Engineer: This site mixes greasy helical side chains with charged and polar ones, so a binder has to cover hydrocarbon without stranding groups that need water or a partner. The target is a peptidase M1 alanyl aminopeptidase C-terminal domain-containing protein from green plants.

Target sequence: MTLHMSIHRQTAVYSLIGGFCGSPVNFHAKDGSGYNFLGEIVLQLDKINPQVASRMVSAFSRWRRFDESRQKLAKAQLEKIISANGLSENVFEIASKSLAV

Starting minibinder, 78 residues: SEEEEEEEEEYAEEAEELRRMIRQARRLLKQLEKDEGGGDLDEILRIFLKILRRLFKFLVRLARRVEAEAEEELEEEQ

Modelled complex:
């Protein structure tokens, strides 16, 4: 019998990721490392909980409001996410909507 | 000036939030790693452990970069 993660522990991980996304020094780091980290996390979470993954990817939704350098880096991550094999409809919808506008 | 004071306050607040997140991540890692040692590893637990380990390393690296930038700025002023 396998051991399940409790809902409290899952929620704690989601809260930490959310706090990361809300921190400009973390998420909007000039070198794009925050965008890259979130992109990788979205693809991992999509295997577990597509609804939560789609909420995480929505952190990219206002990418056009930043400078040109950040726009390129954030756009690259959105394109990588959309191209993933087996991507959920939840994440695909939010990521494609972010790219369209 | 007021802009410099606001930037210092924002820097301090972000640094404190970063430390808070590191503490929370460390506590959660300890809890999950105890569960890892208790039996067969569930795929979900494995994925969350990977995510949390990467998040922790990222936060620590960022905290070090923020401290290094502050030290560099002070050295240049002096």

Analyst: Every structure and effect here comes from prediction, and none from a binding measurement. The binder meets the target with two helices and their connecting loop. Each round is compared with the current lead, initially this starting design.

Engineer: What is the expected effect of Met21Leu, in the binder's first helix?

Analyst: It is expected to enhance binding, and becomes the current lead. Methionine lies against the target's Leu16, Gly19 and Phe20, while leucine keeps only Gly19. Elsewhere, the binder gains contacts with target Met1 and Arg9 and leaves Met5. The shorter side chain may let it settle differently.

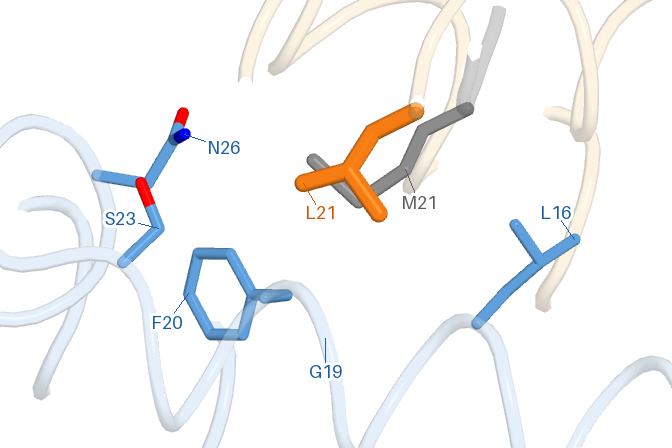
Met21Leu near target Leu16, Gly19 and Phe20, with the old side chain gray, the new one orange and target residues blue. In every panel, a dashed line is a polar contact in that particular model; only those that persist from model to model count as bonds in the text.

Engineer: Do Leu18Met in the first helix and Asp42Trp in the loop together weaken binding?

Analyst: Yes, severely in the prediction, which finds no reliable binding arrangement. The pair is dropped. Leu18 only grazes target Asn26, whereas Asp42 hydrogen-bonds to target Ser6. Replacing that small polar partner with a bulky ring is a plausible cause, but neither substitution is isolated.

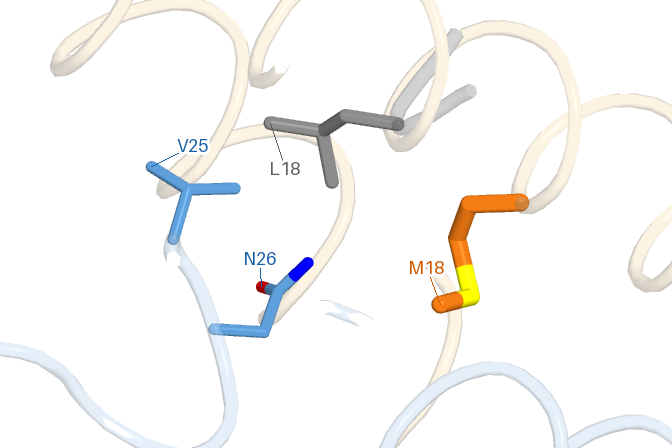
Leu18Met, overlaid on the earlier design's pose, near target Val25 and Asn26.

Engineer: Does Leu18Ala tend to improve or spoil binding?

Analyst: It is predicted to improve it, and is carried forward. Alanine, like leucine, only brushes target Asn26, but the binder's Leu59 now meets Asn26 and its Leu62 meets target Ala29. Trimming this side chain may let the second helix draw closer.

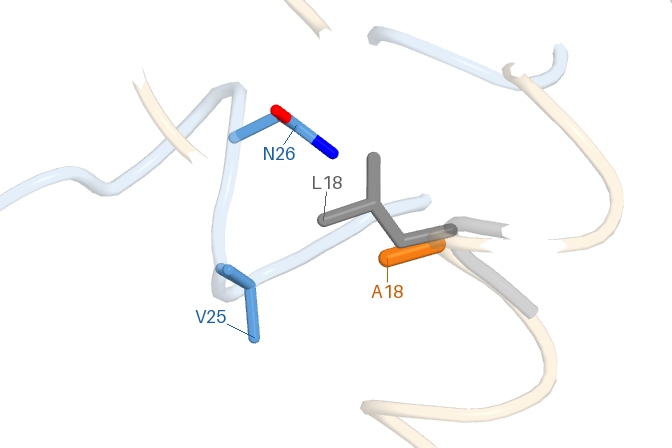
Leu18Ala beside target Val25 and Asn26.

Engineer: If the current lead acquires Phe48Asn, in the second helix, which way does binding move?

Analyst: Downward, the prediction says, so phenylalanine stays. Its ring rests on the target's Gln10, Val13, Tyr14 and Leu45, which asparagine hardly reaches. Loop contacts with target Met1 also go. A short polar amide is probably poor cover for this largely nonpolar patch.

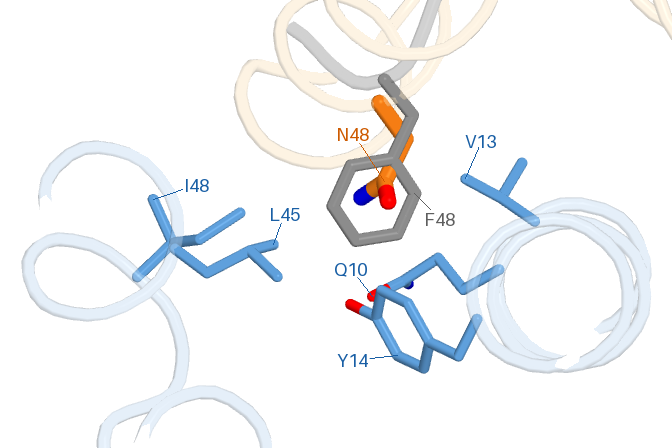
Phe48Asn among target Gln10, Val13, Tyr14, Leu45 and Ile48.

Engineer: Suppose Ile47Ala is present in that helix. Is this a poorer binder?

Analyst: No, it is modelled as about equally good, and the current lead stands. Isoleucine leans on target Ile48 and alanine scarcely does, so that contact apparently contributes little.

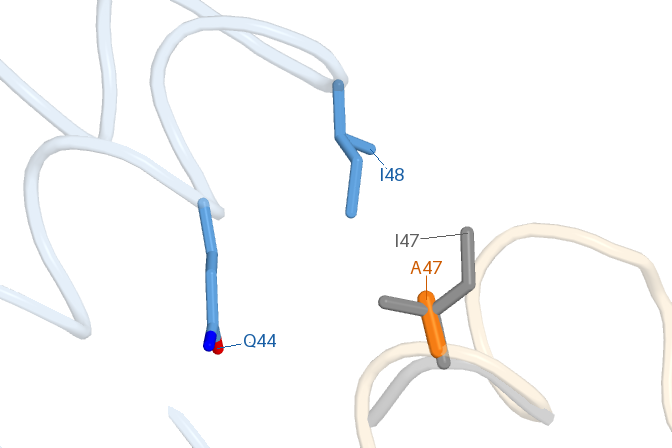
Ile47Ala near target Gln44 and Ile48.

Engineer: What should Asp35Leu, at the end of the first helix, do to binding?

Analyst: It is expected to diminish binding and is not kept. Aspartate touches target Met1 and forms a salt bridge with target Arg9. Leucine still lies against Arg9 but cannot pair with its charge, and the binder's Asp40 loses its hydrogen bond to the Met1 backbone. New contacts with target Met5 seem not to compensate.

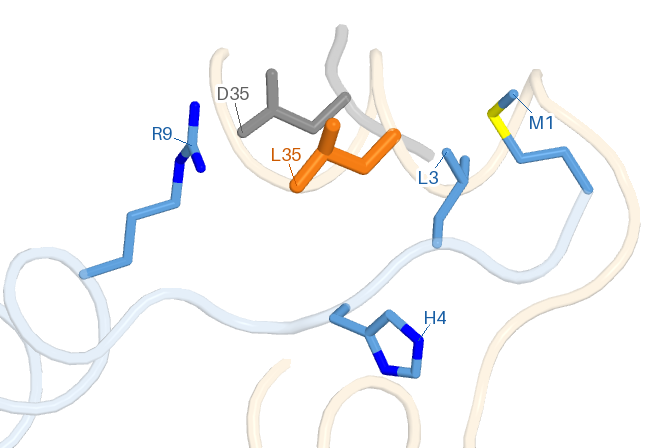
Asp35Leu near target Met1, Leu3 and Arg9.

Engineer: Does Leu62Tyr, farther along the second helix, weaken binding?

Analyst: Yes, the predicted loss is large, so leucine remains. Tyrosine trades leucine's packing against target Asn26 and Ala29 for hydrogen bonds to target Asp31 and Ser33. The first helix also loses contacts with target Pro24, Leu16 and Arg9. The larger ring may displace the binder, and exposed hydrogen bonds often earn little because water competes for them.

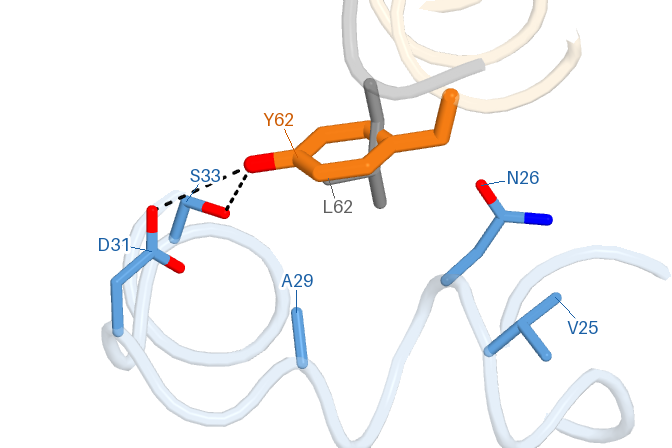
Leu62Tyr near target Asn26, Ala29, Asp31 and Ser33.

Engineer: Do Ala18Tyr and Phe58His, one in each helix, improve or spoil binding?

Analyst: They are predicted to spoil it badly, and both are discarded. Tyrosine presses on target Asn26, which alanine only skims. Histidine retains phenylalanine's contacts with target Phe20 and Ser33 but loses Asn26 and Gly34. Added bulk at 18, a more polar ring at 58, or both could be responsible.

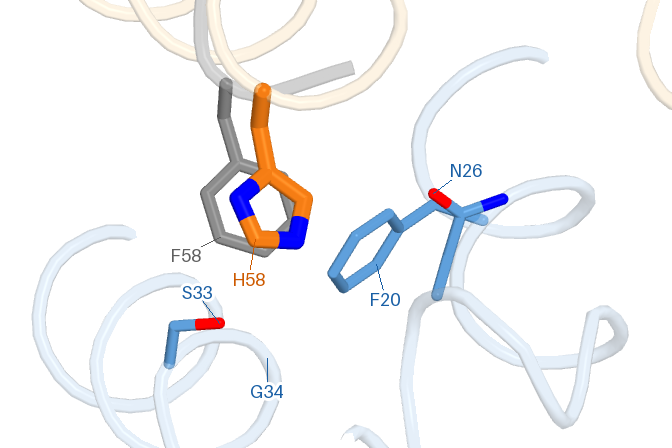
Phe58His near target Phe20, Asn26, Ser33 and Gly34.

Engineer: With Leu28Phe in the first helix and Phe48Leu in the second, where does binding go?

Analyst: Upward in the prediction, and this pair joins the current lead. Phe28 keeps leucine's contacts with target Ala12 and Val13 and extends to Arg9 and Leu16. Leu48 still covers target Gln10, Val13 and Tyr14, though no longer Leu45. The binder's Leu21 also reaches target Phe20, and its Leu55 reaches Ile17. Moving the ring between helices may fit the surface around Val13 better, but neither substitution can be credited alone.

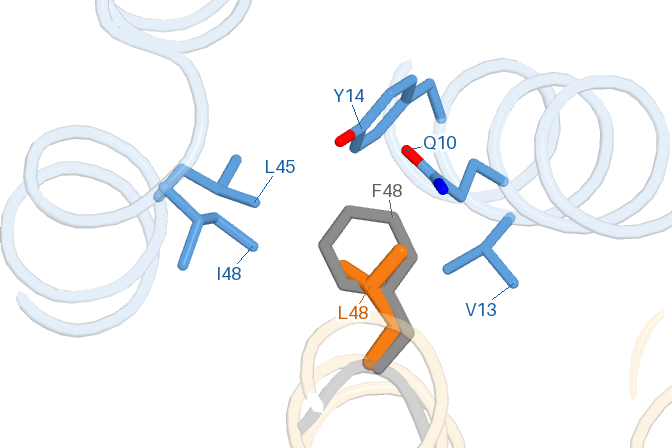
Phe48Leu beside target Gln10, Val13, Tyr14 and Leu45.

Engineer: Suppose the first helix carries Ala25Gly. Is the binder poorer?

Analyst: Yes, much poorer as modelled, so alanine stays. Both residues make only glancing contact with target Leu16, which explains little. Glycine's flexibility may loosen the helix, consistent with the binder's Phe28 losing target Leu16 and its Asp40 losing the bond to Met1.

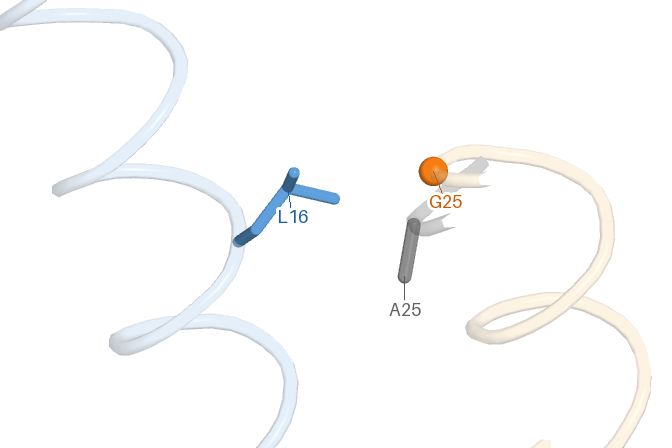
Ala25Gly beside target Leu16.

Engineer: What is expected from Ala25Gly combined with Leu45Glu, early in the second helix?

Analyst: Sharply diminished binding is expected, and neither is adopted. Leu45 packs against target Met1, Ser6, Arg9 and Gln10. Glutamate hydrogen-bonds to Ser6 and pairs with Arg9, but gives up Met1 and Gln10. Gly25, still just grazing target Leu16, causes a large predicted loss by itself, so I can only say that glutamate does not rescue it.

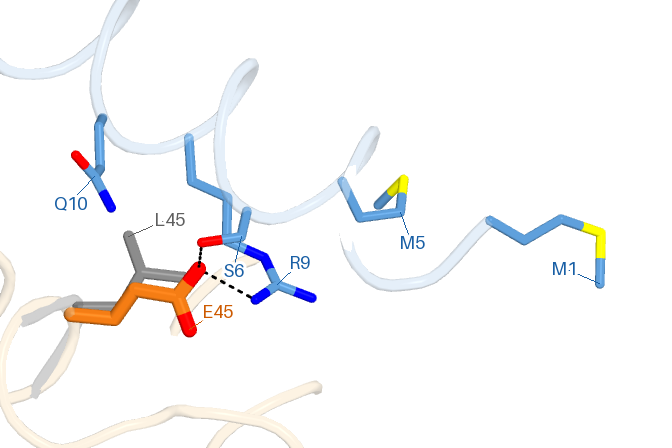
Leu45Glu near target Met1, Ser6, Arg9 and Gln10.

Engineer: Does Glu10Asn, in the first helix, weaken binding?

Analyst: No, predicted binding looks unaffected, and the current lead is unchanged. Neither residue has a lasting contact with the target, which probably explains why the charge is dispensable.

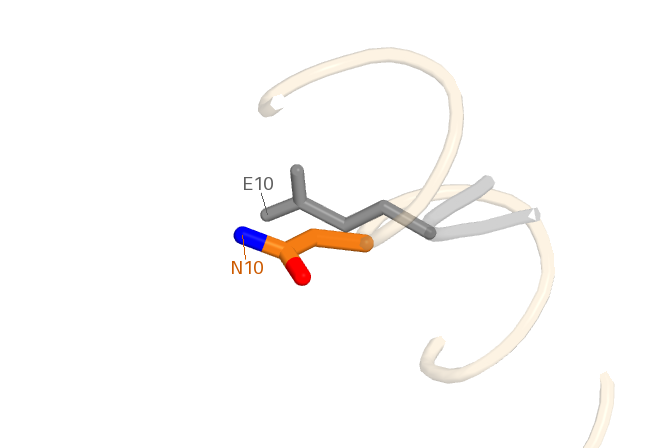
Glu10Asn, with no target residue close enough to be drawn.

Engineer: Does Phe58Val tend to improve or spoil binding?

Analyst: It spoils predicted binding so much that no dependable pose emerges, and phenylalanine is retained. The ring spans target Phe20, Ser33 and Gly34. Glycine leaves room for a flat ring to lie close, and short, branched valine probably cannot fill that space.

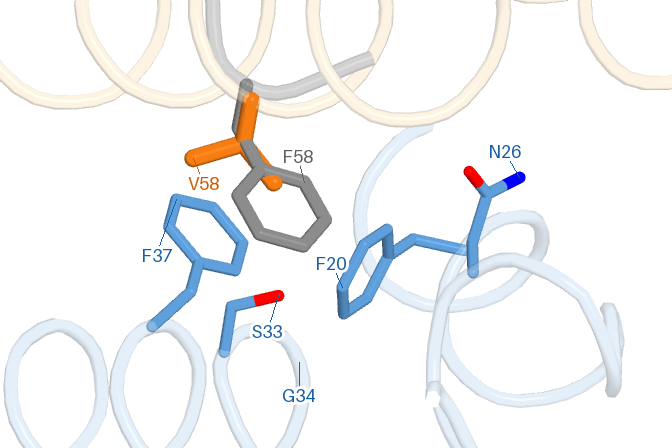
Phe58Val near target Phe20, Ser33, Gly34 and Phe37.

Engineer: If the second helix acquires Ile51Met, which direction does binding take?

Analyst: Downward, by the prediction, so it is set aside. Methionine keeps isoleucine's contacts with target Ile41 and Gln44 and adds Leu45, so the contacts do not explain the loss. A flexible chain may cost more to hold in place than a compact, branched one.

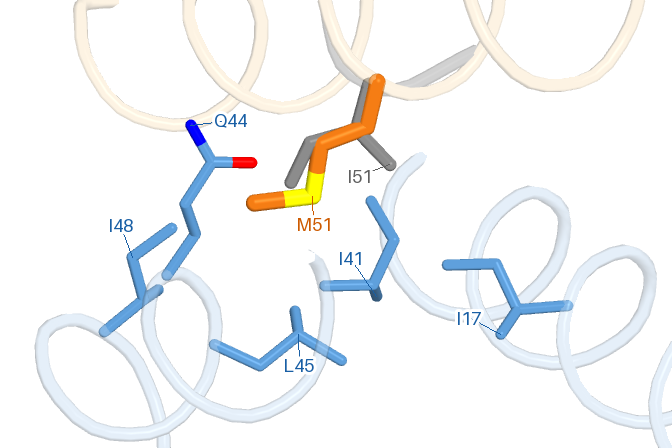
Ile51Met near target Ile41, Gln44 and Leu45.

Engineer: Would Ile47Leu make this a poorer binder?

Analyst: No, it is computed to be about as good, and isoleucine stays. Either residue rests on target Ile48, and extra contacts elsewhere with target Leu45 and Phe37 bring no clear benefit. Together with the alanine result, this suggests a tolerant position.

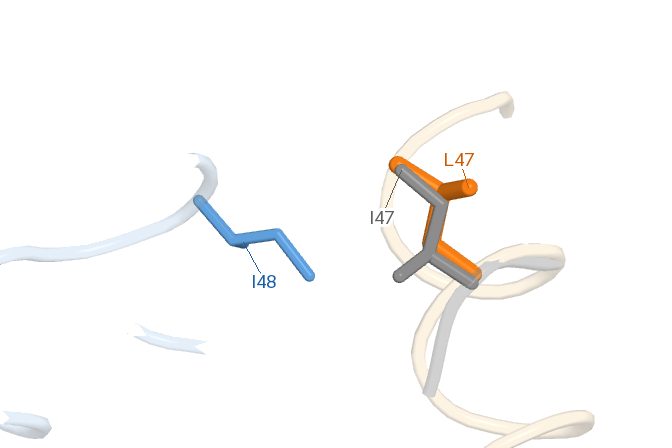
Ile47Leu beside target Ile48.

Engineer: What is the expected effect of Leu32Tyr, in the first helix?

Analyst: It is expected to diminish binding greatly and is not carried forward. Both side chains lie against target Arg9, so the contacts offer no explanation. Tyrosine may simply be too bulky here.

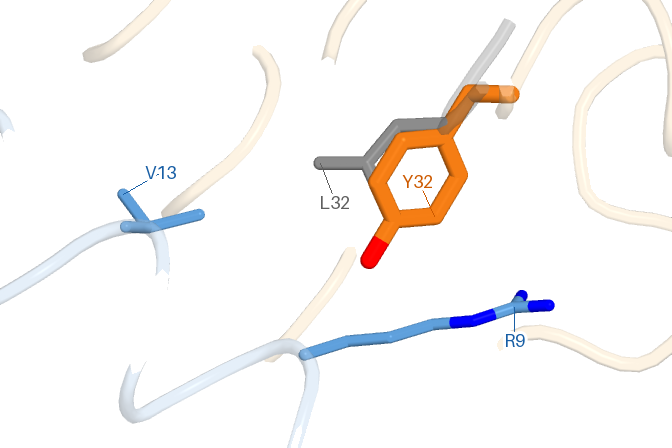
Leu32Tyr near target Arg9 and Val13.

Engineer: Does Glu14Met, in the first helix, weaken binding when paired with Leu45Glu?

Analyst: Yes, the pair is predicted to weaken it, and the current lead holds. Position 14 shifts from target Pro24 to Val25. Glu45 again bonds to target Ser6 and Arg9 while surrendering leucine's contacts with Met1 and Gln10, and the binder's Asp40 leaves Met1 for Arg9. The new salt bridge may not repay the lost packing, although methionine could share the blame.

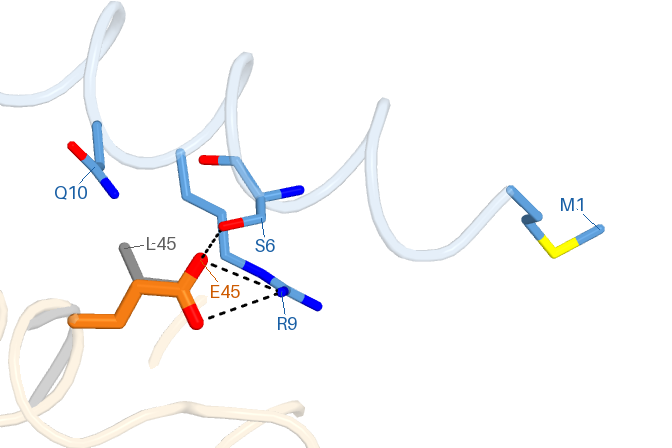
Leu45Glu among target Met1, Ser6, Arg9 and Gln10.

Engineer: Does Leu55Ser, midway along the second helix, improve or spoil binding?

Analyst: It is predicted to spoil it severely, leaving no trustworthy model of the complex, so leucine stays. Leu55 nestles among target Leu16, Ile17, Phe20 and Phe37. Serine would probably leave a cavity and put a hydroxyl in oily surroundings.

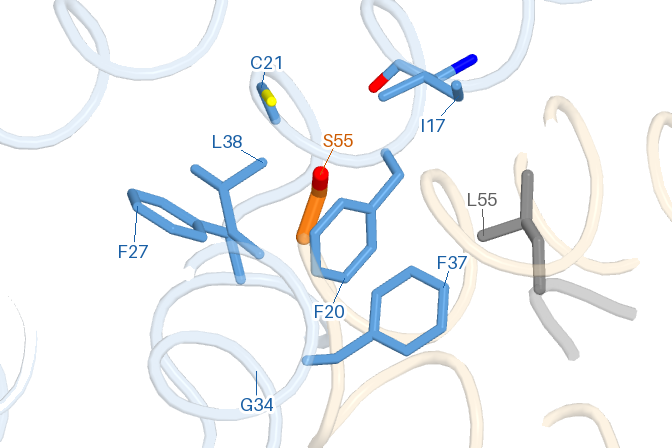
Leu55Ser, overlaid on the earlier design's pose, near target Ile17, Phe20 and Phe37.

Engineer: If the neighbouring position acquires Arg54Trp, which way does binding move?

Analyst: Steeply downward in the prediction, again without a credible pose, and arginine is kept. It lies against target Phe37, forms a salt bridge with Glu40 and hydrogen-bonds to Gln44. Tryptophan offers nonpolar surface but has neither the charge nor the flexibility likely needed to serve all those partners.

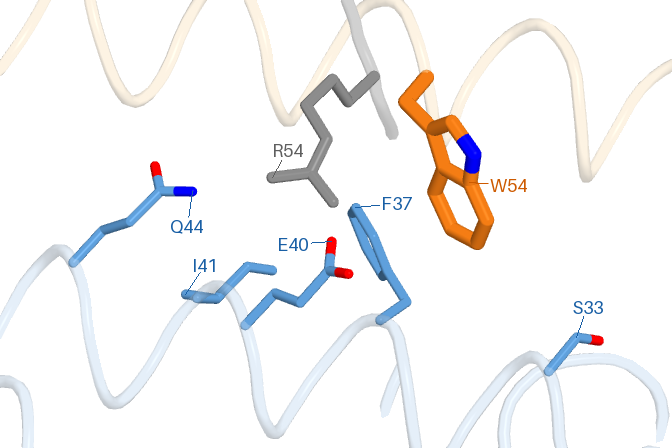
Arg54Trp near target Phe37, Glu40 and Gln44.

Engineer: Which design comes out best overall?

Analyst: The one carrying Met21Leu, Leu18Ala, Leu28Phe and Phe48Leu. It is predicted to bind far better than the start, with a confidently modelled interface.

Final sequence: SEEEEEEEEEYAEEAEEARRLIRQARRFLKQLEKDEGGGDLDEILRILLKILRRLFKFLVRLARRVEAEAEEELEEEQ

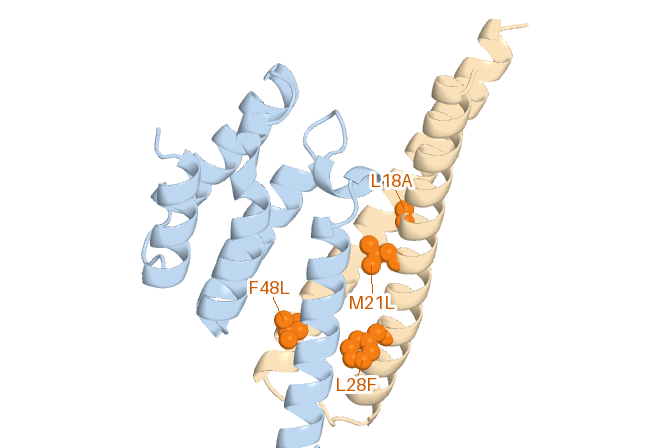
The final complex, with the target pale blue, the binder pale orange and side chains that differ from the start as orange spheres.

Engineer: What does this target want from a binder?

Analyst: The predictions favor a closely fitted nonpolar centre. On the binder, that means leucine at 55 against the target's Leu16, Ile17, Phe20 and Phe37, phenylalanine at 58 over target Gly34, and isoleucine at 51. Around target Val13, they favor Phe28 paired with Leu48. Leucine suits binder positions 21, 32 and 62, and probably 45, while alanine suits 18 and 25.

Around that centre, they favor matched polar partners: binder Arg54 with target Glu40 and Gln44, binder Asp35 with target Arg9, and possibly binder Asp42 with target Ser6. Binder positions 10 and 47 tolerate the changes tried.

They argue against small polar residues at 48 or 55, valine at 58, glycine at 25, tyrosine at 32 or 62, and replacing the salt-bridging residues with nonpolar ones. An added contact or hydrogen bond does not by itself mean better predicted binding, so each side chain has to be judged by how the whole interface fits around it.